# Mutations in an antibody Fv directed at ribosomal protein bL27

The target was large ribosomal subunit protein bL27 from Planctomycetota.

Target sequence: MAHKMGTGSTTNGRDSNAQRRGIKCYGGETVTAGSIIVRQCGSRFKAGFGASTGRDYTIFAVQDGVVRFRNRFIDIVAAAPVADKA

Starting Fv, with heavy chain (HC) and light chain (LC) each numbered sequentially: VH: QVQLQQPGAELVKPGASVKLSCKASGYTFTDSAIHWVKQRPGRGLEWIGRIIADSGSTKYNEKFKSKATLTVDKPSSTAYMQLSSLTSEDSAVYYCARELRFSEVGIDYWGQGTTLTVSS VL: QAVVTQESALTTSPGETVTLTCRSSTGAVTTVDYPNWVQEKPDHLFTGLIGGTSNRAPGVPARFSGSLIGDKAALTITGAQTEDEAIYFCALALSNVWVFGGGTKLTVL

Co-folded model of the target and the binder:
Amino acid sequence: MAHKMGTGSTTNGRDSNAQRRGIKCYGGETVTAGSIIVRQCGSRFKAGFGASTGRDYTIFAVQDGVVRFRNRFIDIVAAAPVADKA
Amino acid sequence: QVQLQQPGAELVKPGASVKLSCKASGYTFTDSAIHWVKQRPGRGLEWIGRIIADSGSTKYNEKFKSKATLTVDKPSSTAYMQLSSLTSEDSAVYYCARELRFSEVGIDYWGQGTTLTVSS
Amino acid sequence: QAVVTQESALTTSPGETVTLTCRSSTGAVTTVDYPNWVQEKPDHLFTGLIGGTSNRAPGVPARFSGSLIGDKAALTITGAQTEDEAIYFCALALSNVWVFGGGTKLTVL
Repeated sequence: MAHKMGTGSTTNGRDSNAQRRGIKCYGGETVTAGSIIVRQCGSRFKAGFGASTGRDYTIFAVQDGVVRFRNRFIDIVAAAPVADKA
Repeated sequence: QVQLQQPGAELVKPGASVKLSCKASGYTFTDSAIHWVKQRPGRGLEWIGRIIADSGSTKYNEKFKSKATLTVDKPSSTAYMQLSSLTSEDSAVYYCARELRFSEVGIDYWGQGTTLTVSS
Repeated sequence: QAVVTQESALTTSPGETVTLTCRSSTGAVTTVDYPNWVQEKPDHLFTGLIGGTSNRAPGVPARFSGSLIGDKAALTITGAQTEDEAIYFCALALSNVWVFGGGTKLTVL
């Protein structure tokens, strides 16, 4: 266990890793261009439609839309037009 | 085997608060979000919100923002929903349900629900 | 407020194909509404069946399939079985809120 001695110098990894890695959005959630979807340390997941990958392997939306997970790809699917009030 | 364990029933008085629990087992809790859903007879299902177990990040249905507070305790793999200022309208069955991160499916496993009765 | 509408009840027979539909008051249902289908059996037993329009959850029988038909999401049971008698809810992600339909009670006689 990273006890206080190791944790004191390296906050038991969790605080740092949580901020550097992890999913920020789940499938079906709406995001805007620039939104971060996942931070990762490698290319476990890849940017699909409507998404892009930064230098640090972060996947972010390049358009407004809905998050969709497709195998190892993350897509941002543009929302359909809202119908007139019925 | 994946399980979300919820207490079967809670009886509380109007005006009080209650904290409903959802203990996850059979998988890595921090790989999931926990959703909460309200069911009243004849009223169908209402989504309350969800909490990402790893980060504690929440999203709420606006209808429930002043009523419900979602939290997690990672060491015990337990999600909680606190309901405040209880009235008879809060009497319902409350479910927790799991969504794995990166899932193409979304919500897959549900708890059996906690029946909350608000009565004097 | 968005409303999600389902048939209130449907009856089928073992071996028949039956299709349940899910309509949104906000317009045509598309993949961005992230249609989900959930089965409720007696004693509050809920099981996720289909998510993201057509993706079957692990362990769900292959006779269950999801699709879009016209302006609606659809759950099709090909070769219905007596144990499929249940209430089926659809849920759509509308404006960042999950909205459930009223549920369809499926009877298999």

Every structure and binding outcome below was predicted, and nothing was measured.

## The heavy-chain loops and CDR-L1

Step 1 introduced HC A33I/S103K and LC Y34D, in CDR-H1, H3 and L1. The starting design, which served as the reference, could not be placed reliably on the target, so the old residues had no assignable contacts. With these mutations, predicted affinity was lower. The variant's placement was also uncertain, leaving no structural explanation.

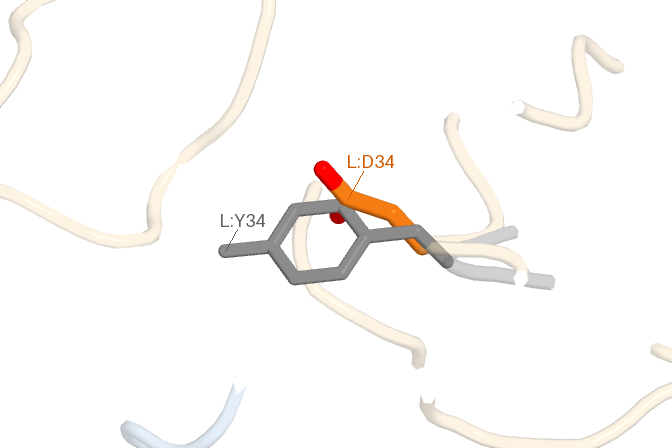
LC Y34D, with the old binder laid onto the new pose and no target residue near enough to draw; close-ups show old side chains in gray, new ones in orange and target residues in blue. Each close-up shows one of several predicted models, with close polar atoms joined by dashes; the text follows the consensus of the predictions, so the two can differ.

Step 2 paired HC S103L with LC T26I, replacing small polar residues in CDR-H3 and L1 that had no known partners. Binding was computed to be weaker. The added hydrophobic surface produced no dependable pose, and the starting design remained the reference.

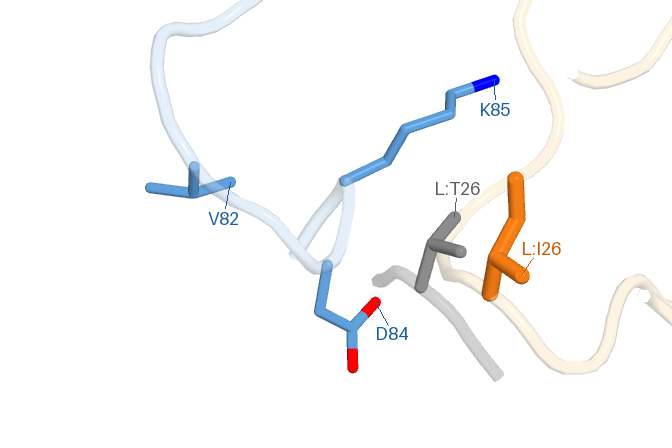
LC T26I with target V82, D84 and K85.

Step 3 combined HC S55D/E99Q, in CDR-H2 and H3, with LC T31E in CDR-L1, again at positions without established contacts. Affinity was predicted to increase greatly, and this variant became the reference. In the pose that emerged, HC Q99 lay against target Y26 and hydrogen-bonded to the backbone of target G27. LC E31 formed a salt bridge with target R68, and HC D55 grazed target K24. Acids near basic residues and a neutral amide beside the backbone plausibly suited this surface, although their contributions could not be separated.

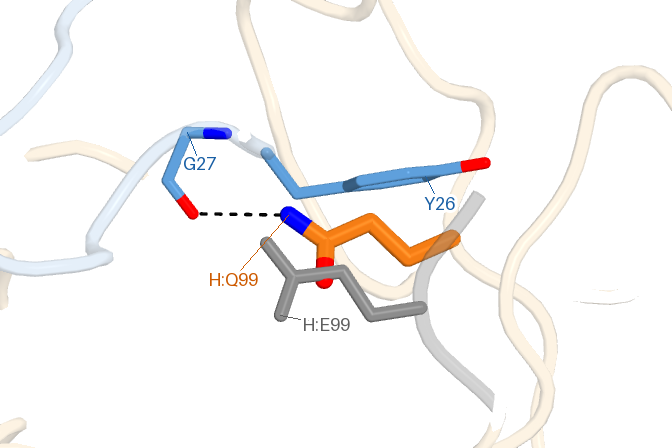
HC E99Q with target Y26 and G27.

## Around target Y26, G27 and G28

Step 4 made HC A33D/F102Y. HC A33 had rested on target Y26 and hydrogen-bonded to it through the backbone, while HC F102 had packed against target V38, R44, F45 and F69. The predicted effect on binding was strongly unfavorable. No reliable pose remained. Both mutations put polar groups into largely nonpolar contacts, where shedding water may have been costly.

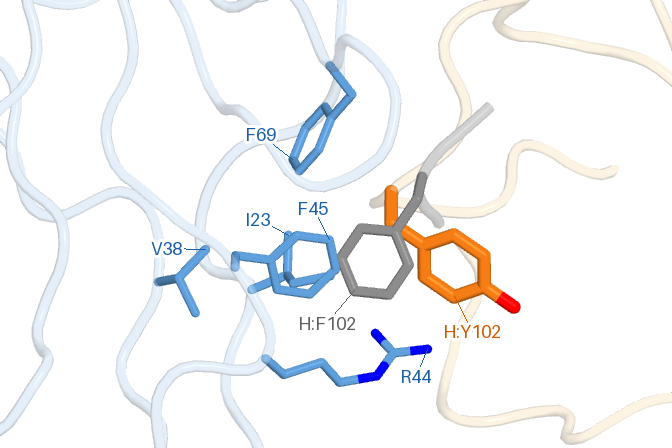
HC F102Y with target I23, V38, R44, F45 and F69.

Step 5 tested HC A33W with LC Y34L, changing the alanine on target Y26 and a tyrosine that had covered target G27, G28 and R68. Once both were in the sequence, modelled affinity was much lower. The complex became uncertain. Tryptophan may have crowded target Y26, or leucine may have fitted the exposed glycine backbone less well than a flat ring.

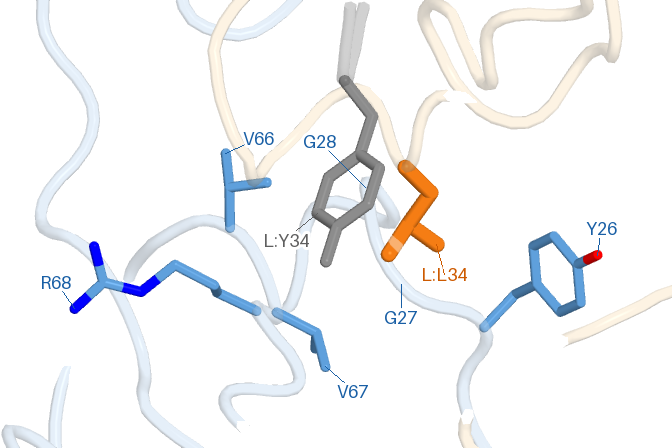
LC Y34L with target Y26, G27, G28, V66, V67 and R68.

In step 6, HC S32R/I52M altered a serine whose backbone had hydrogen-bonded to target Y26 and an isoleucine that had lain against target K24 and Y26. The calculation gave much weaker binding. The Fv no longer had a well-defined position, perhaps because longer, more flexible side chains disturbed the fit around target Y26.

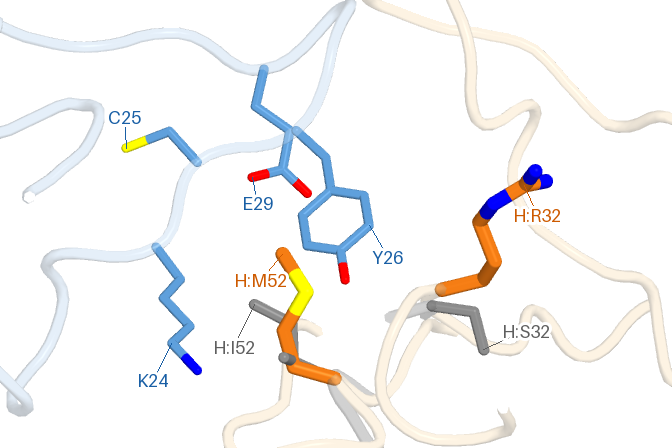
HC I52M and HC S32R, with the variant laid onto the earlier design's pose, beside target K24, C25, Y26 and E29.

Step 7 joined HC A33Y, again at the contact with target Y26, to LC A93S, at a CDR-L3 residue that had only brushed target G28. Affinity was expected to decrease sharply. The pose again became unreliable. As with tryptophan, there may have been too little room for a ring, though HC A33 was never mutated alone.

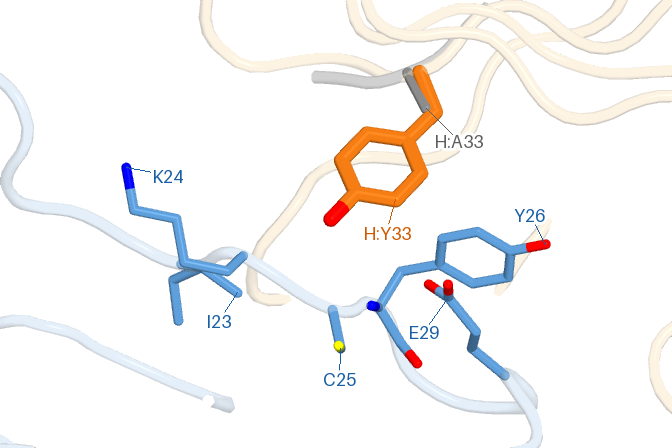
HC A33Y with target I23, K24, C25, Y26 and E29.

Step 8 made LC A93V/S95R in CDR-L3, where the alanine had been marginally in contact with target G28 and the serine had no lasting partner. The predicted effect was favorable, and both mutations entered the reference. LC V93 still only brushed target G28, and LC R95 found no stable contact. HC R101 lost a hydrogen bond to the backbone of target I37, and LC Y34 lost its packing on target R68. The contacts therefore did not explain the gain.

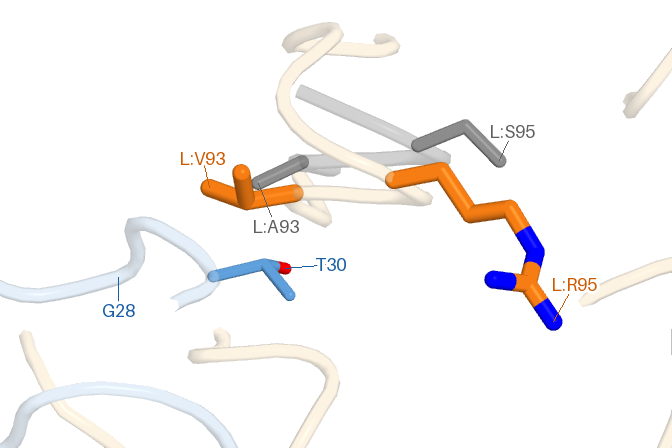
LC A93V and LC S95R with target G28 and T30.

## CDR-H3 and the target's aromatic residues

Step 9 combined HC Q99E/F102L with LC V32Y. The glutamine had engaged target Y26 and G27, the phenylalanine the patch around target F45, and the valine target V77. With these mutations, predicted affinity was much lower. HC E99 kept the glutamine's contacts, but HC L102 no longer reached target R44, and HC E104 lost its packing on target R70. LC Y32 spread across target G65, V66, V77, A78 and A79. That broader contact apparently could not offset a partly buried charge or a smaller CDR-H3 side chain, if it helped at all.

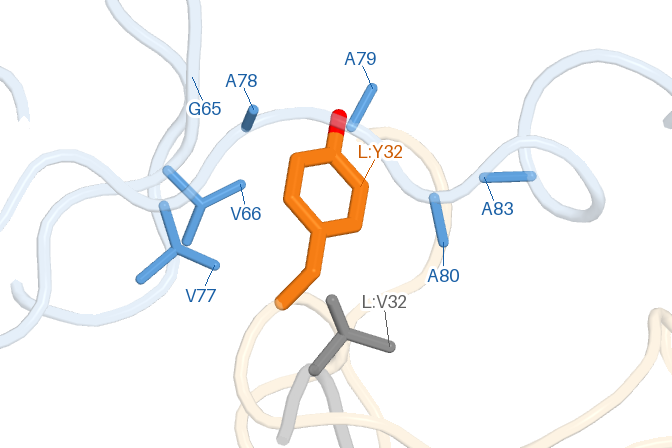
LC V32Y with target G65, V66, V77, A78, A79, A80 and A83.

Step 10, HC D55S/Q99E/L100E, restored two starting residues, at the light contact with target K24 and the hydrogen bond to target G27, and replaced a leucine that had skimmed target Y26. Computed binding was far weaker. HC S55 had no persistent partner, whereas both glutamates retained their predecessors' contacts and LC V32 gained one with target V66. Charge was thus a likelier cause than shape, since two carboxylates now lay beside an uncharged part of the target.

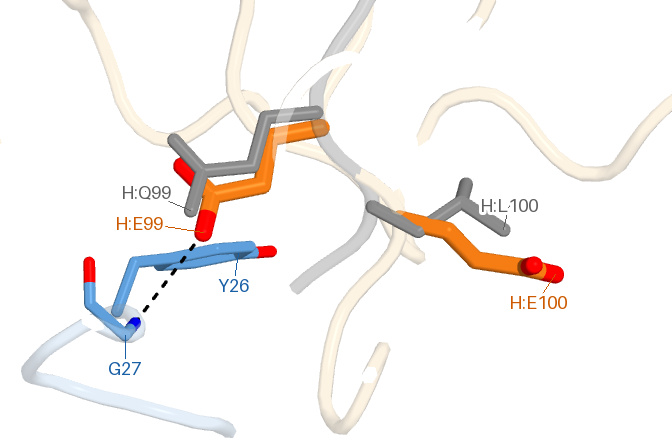
HC Q99E and HC L100E with target Y26 and G27.

Step 11 introduced HC R101I/F102L, where the arginine had leaned on target Y26 and the phenylalanine on target V38, R44, F45 and F69. A steep decrease in affinity was predicted. The pose shifted, with HC I101 meeting target I23 and Y26, and HC L102 retaining only target F45. HC K59 and LC V32 gained packing on target E29 and V66, respectively, but this probably did not compensate for the poorly filled aromatic patch.

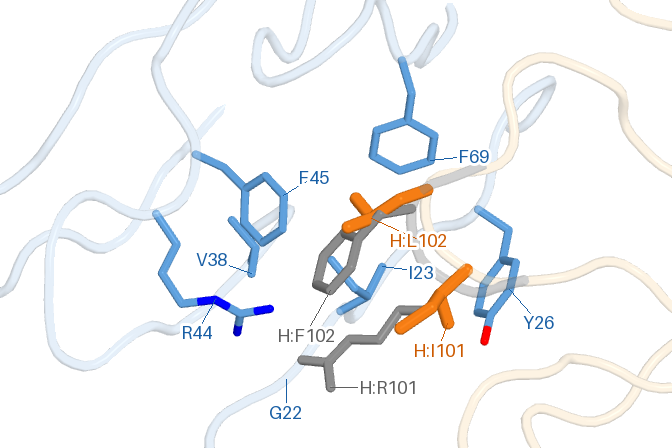
HC R101I and HC F102L with target G22, I23, Y26, V38, R44, F45 and F69.

Step 12 made HC A33G/L100E/F102L, changing two residues that had touched target Y26 and the ring beside target F45 and F69. The modelled effect on binding was highly unfavorable. No trustworthy pose was found. Each mutation removed nonpolar surface, and glycine may also have loosened CDR-H1.

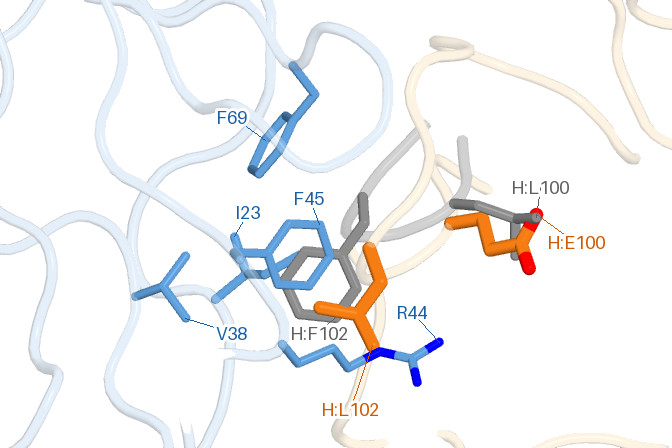
HC F102L and HC L100E with target I23, V38, R44, F45 and F69.

Step 13 tested HC Q99I/E104Y. The glutamine had bonded to the backbone of target G27, while the glutamate had packed on target F69 and R70 and bonded to the backbone of target N71. Predicted affinity was much lower with this pair. The placement became uncertain, possibly because isoleucine cannot make a side-chain hydrogen bond and tyrosine could not reproduce the carboxylate's geometry.

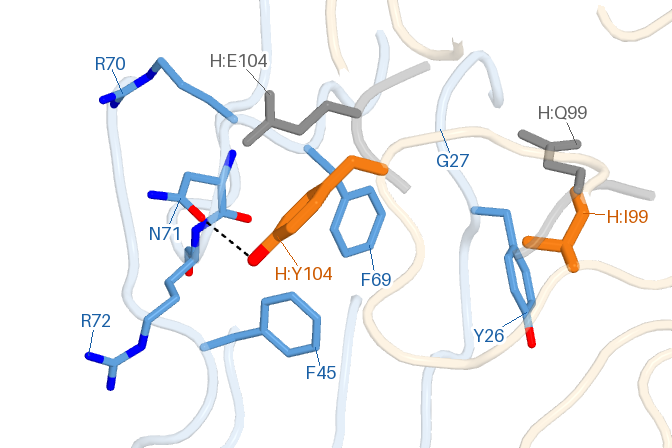
HC E104Y and HC Q99I with target Y26, G27, F45, F69, R70, N71 and R72.

In step 14, HC R101Y/F102W/E104W placed large aromatics at the CDR-H3 contacts with target Y26, the F45 patch and F69–N71. Binding was computed to be far weaker. The Fv moved, and HC Y101 reached target I23, Y26 and F45, while HC D31, HC K59 and LC V32 gained contacts. However, HC W102 made no sustained contact, and HC W104 stayed on target F69 and R70 without the bond to target N71. The added bulk may have displaced the loop.

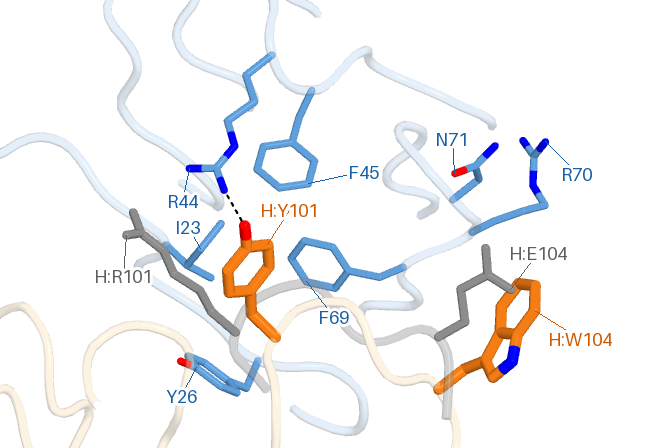
HC R101Y and HC E104W with target I23, Y26, R44, F45, F69, R70 and N71.

## CDR-H2 and CDR-L3

Step 15 paired HC S57D with LC L94F, at positions that had both lacked stable target contacts. Affinity was predicted to increase, and the variant became the reference. HC D57 packed against target R21 and G22, whereas LC F94 remained without a partner. HC R101 regained its bond to the backbone of target I37 and LC V32 reached target A78, although HC K59 lost its salt bridge with target E29 and HC F102 its contact with target V38. An additional acid plausibly suited this basic loop, but an indirect effect of LC F94 could not be excluded.

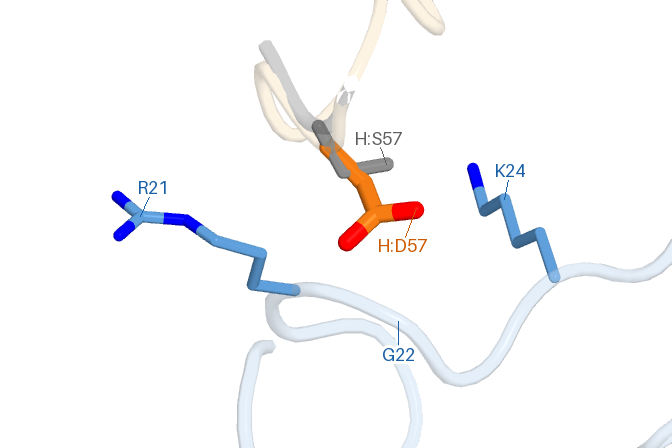
HC S57D with target R21, G22 and K24.

## What the target asks of a binder

The best design carried HC S55D/S57D/E99Q and LC T31E/A93V/L94F/S95R. It had a confidently modelled interface and was predicted to bind far better than the starting Fv.

Final sequence: VH: QVQLQQPGAELVKPGASVKLSCKASGYTFTDSAIHWVKQRPGRGLEWIGRIIADDGDTKYNEKFKSKATLTVDKPSSTAYMQLSSLTSEDSAVYYCARQLRFSEVGIDYWGQGTTLTVSS VL: QAVVTQESALTTSPGETVTLTCRSSTGAVTEVDYPNWVQEKPDHLFTGLIGGTSNRAPGVPARFSGSLIGDKAALTITGAQTEDEAIYFCALVFRNVWVFGGGTKLTVL

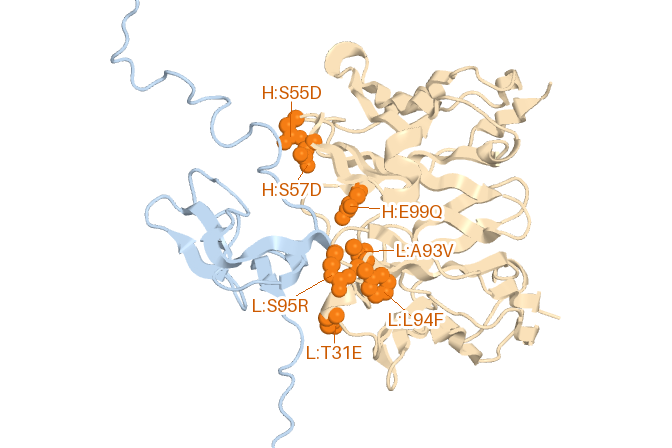
The whole final complex, with the target in pale blue, the binder in pale orange and side chains that differ from the start as orange spheres.

The predictions favored a close fit around target Y26, made by HC S32, A33, I52 and R101, with the neutral amide of HC Q99 bonded to the backbone of target G27. They favored phenylalanine at HC 102 against target R44, F45 and F69, and glutamate at HC 104 beside target R70 and N71. LC Y34 covered target G27 and G28, LC V32 met target V77–A79, and LC N96 bonded to the backbone of target T30.

Around this core, the favored charges were mostly complementary: HC D54, D55 and D57 along target R21–K24, LC E31 opposite target R68, and HC R50 opposite target E29.

The predictions disfavored variants that replaced HC A33 or F102, placed acids at HC 99 or 100, or put aromatics at HC 104. Because mutations always came in groups, these preferences were inferred from combinations rather than established for single residues.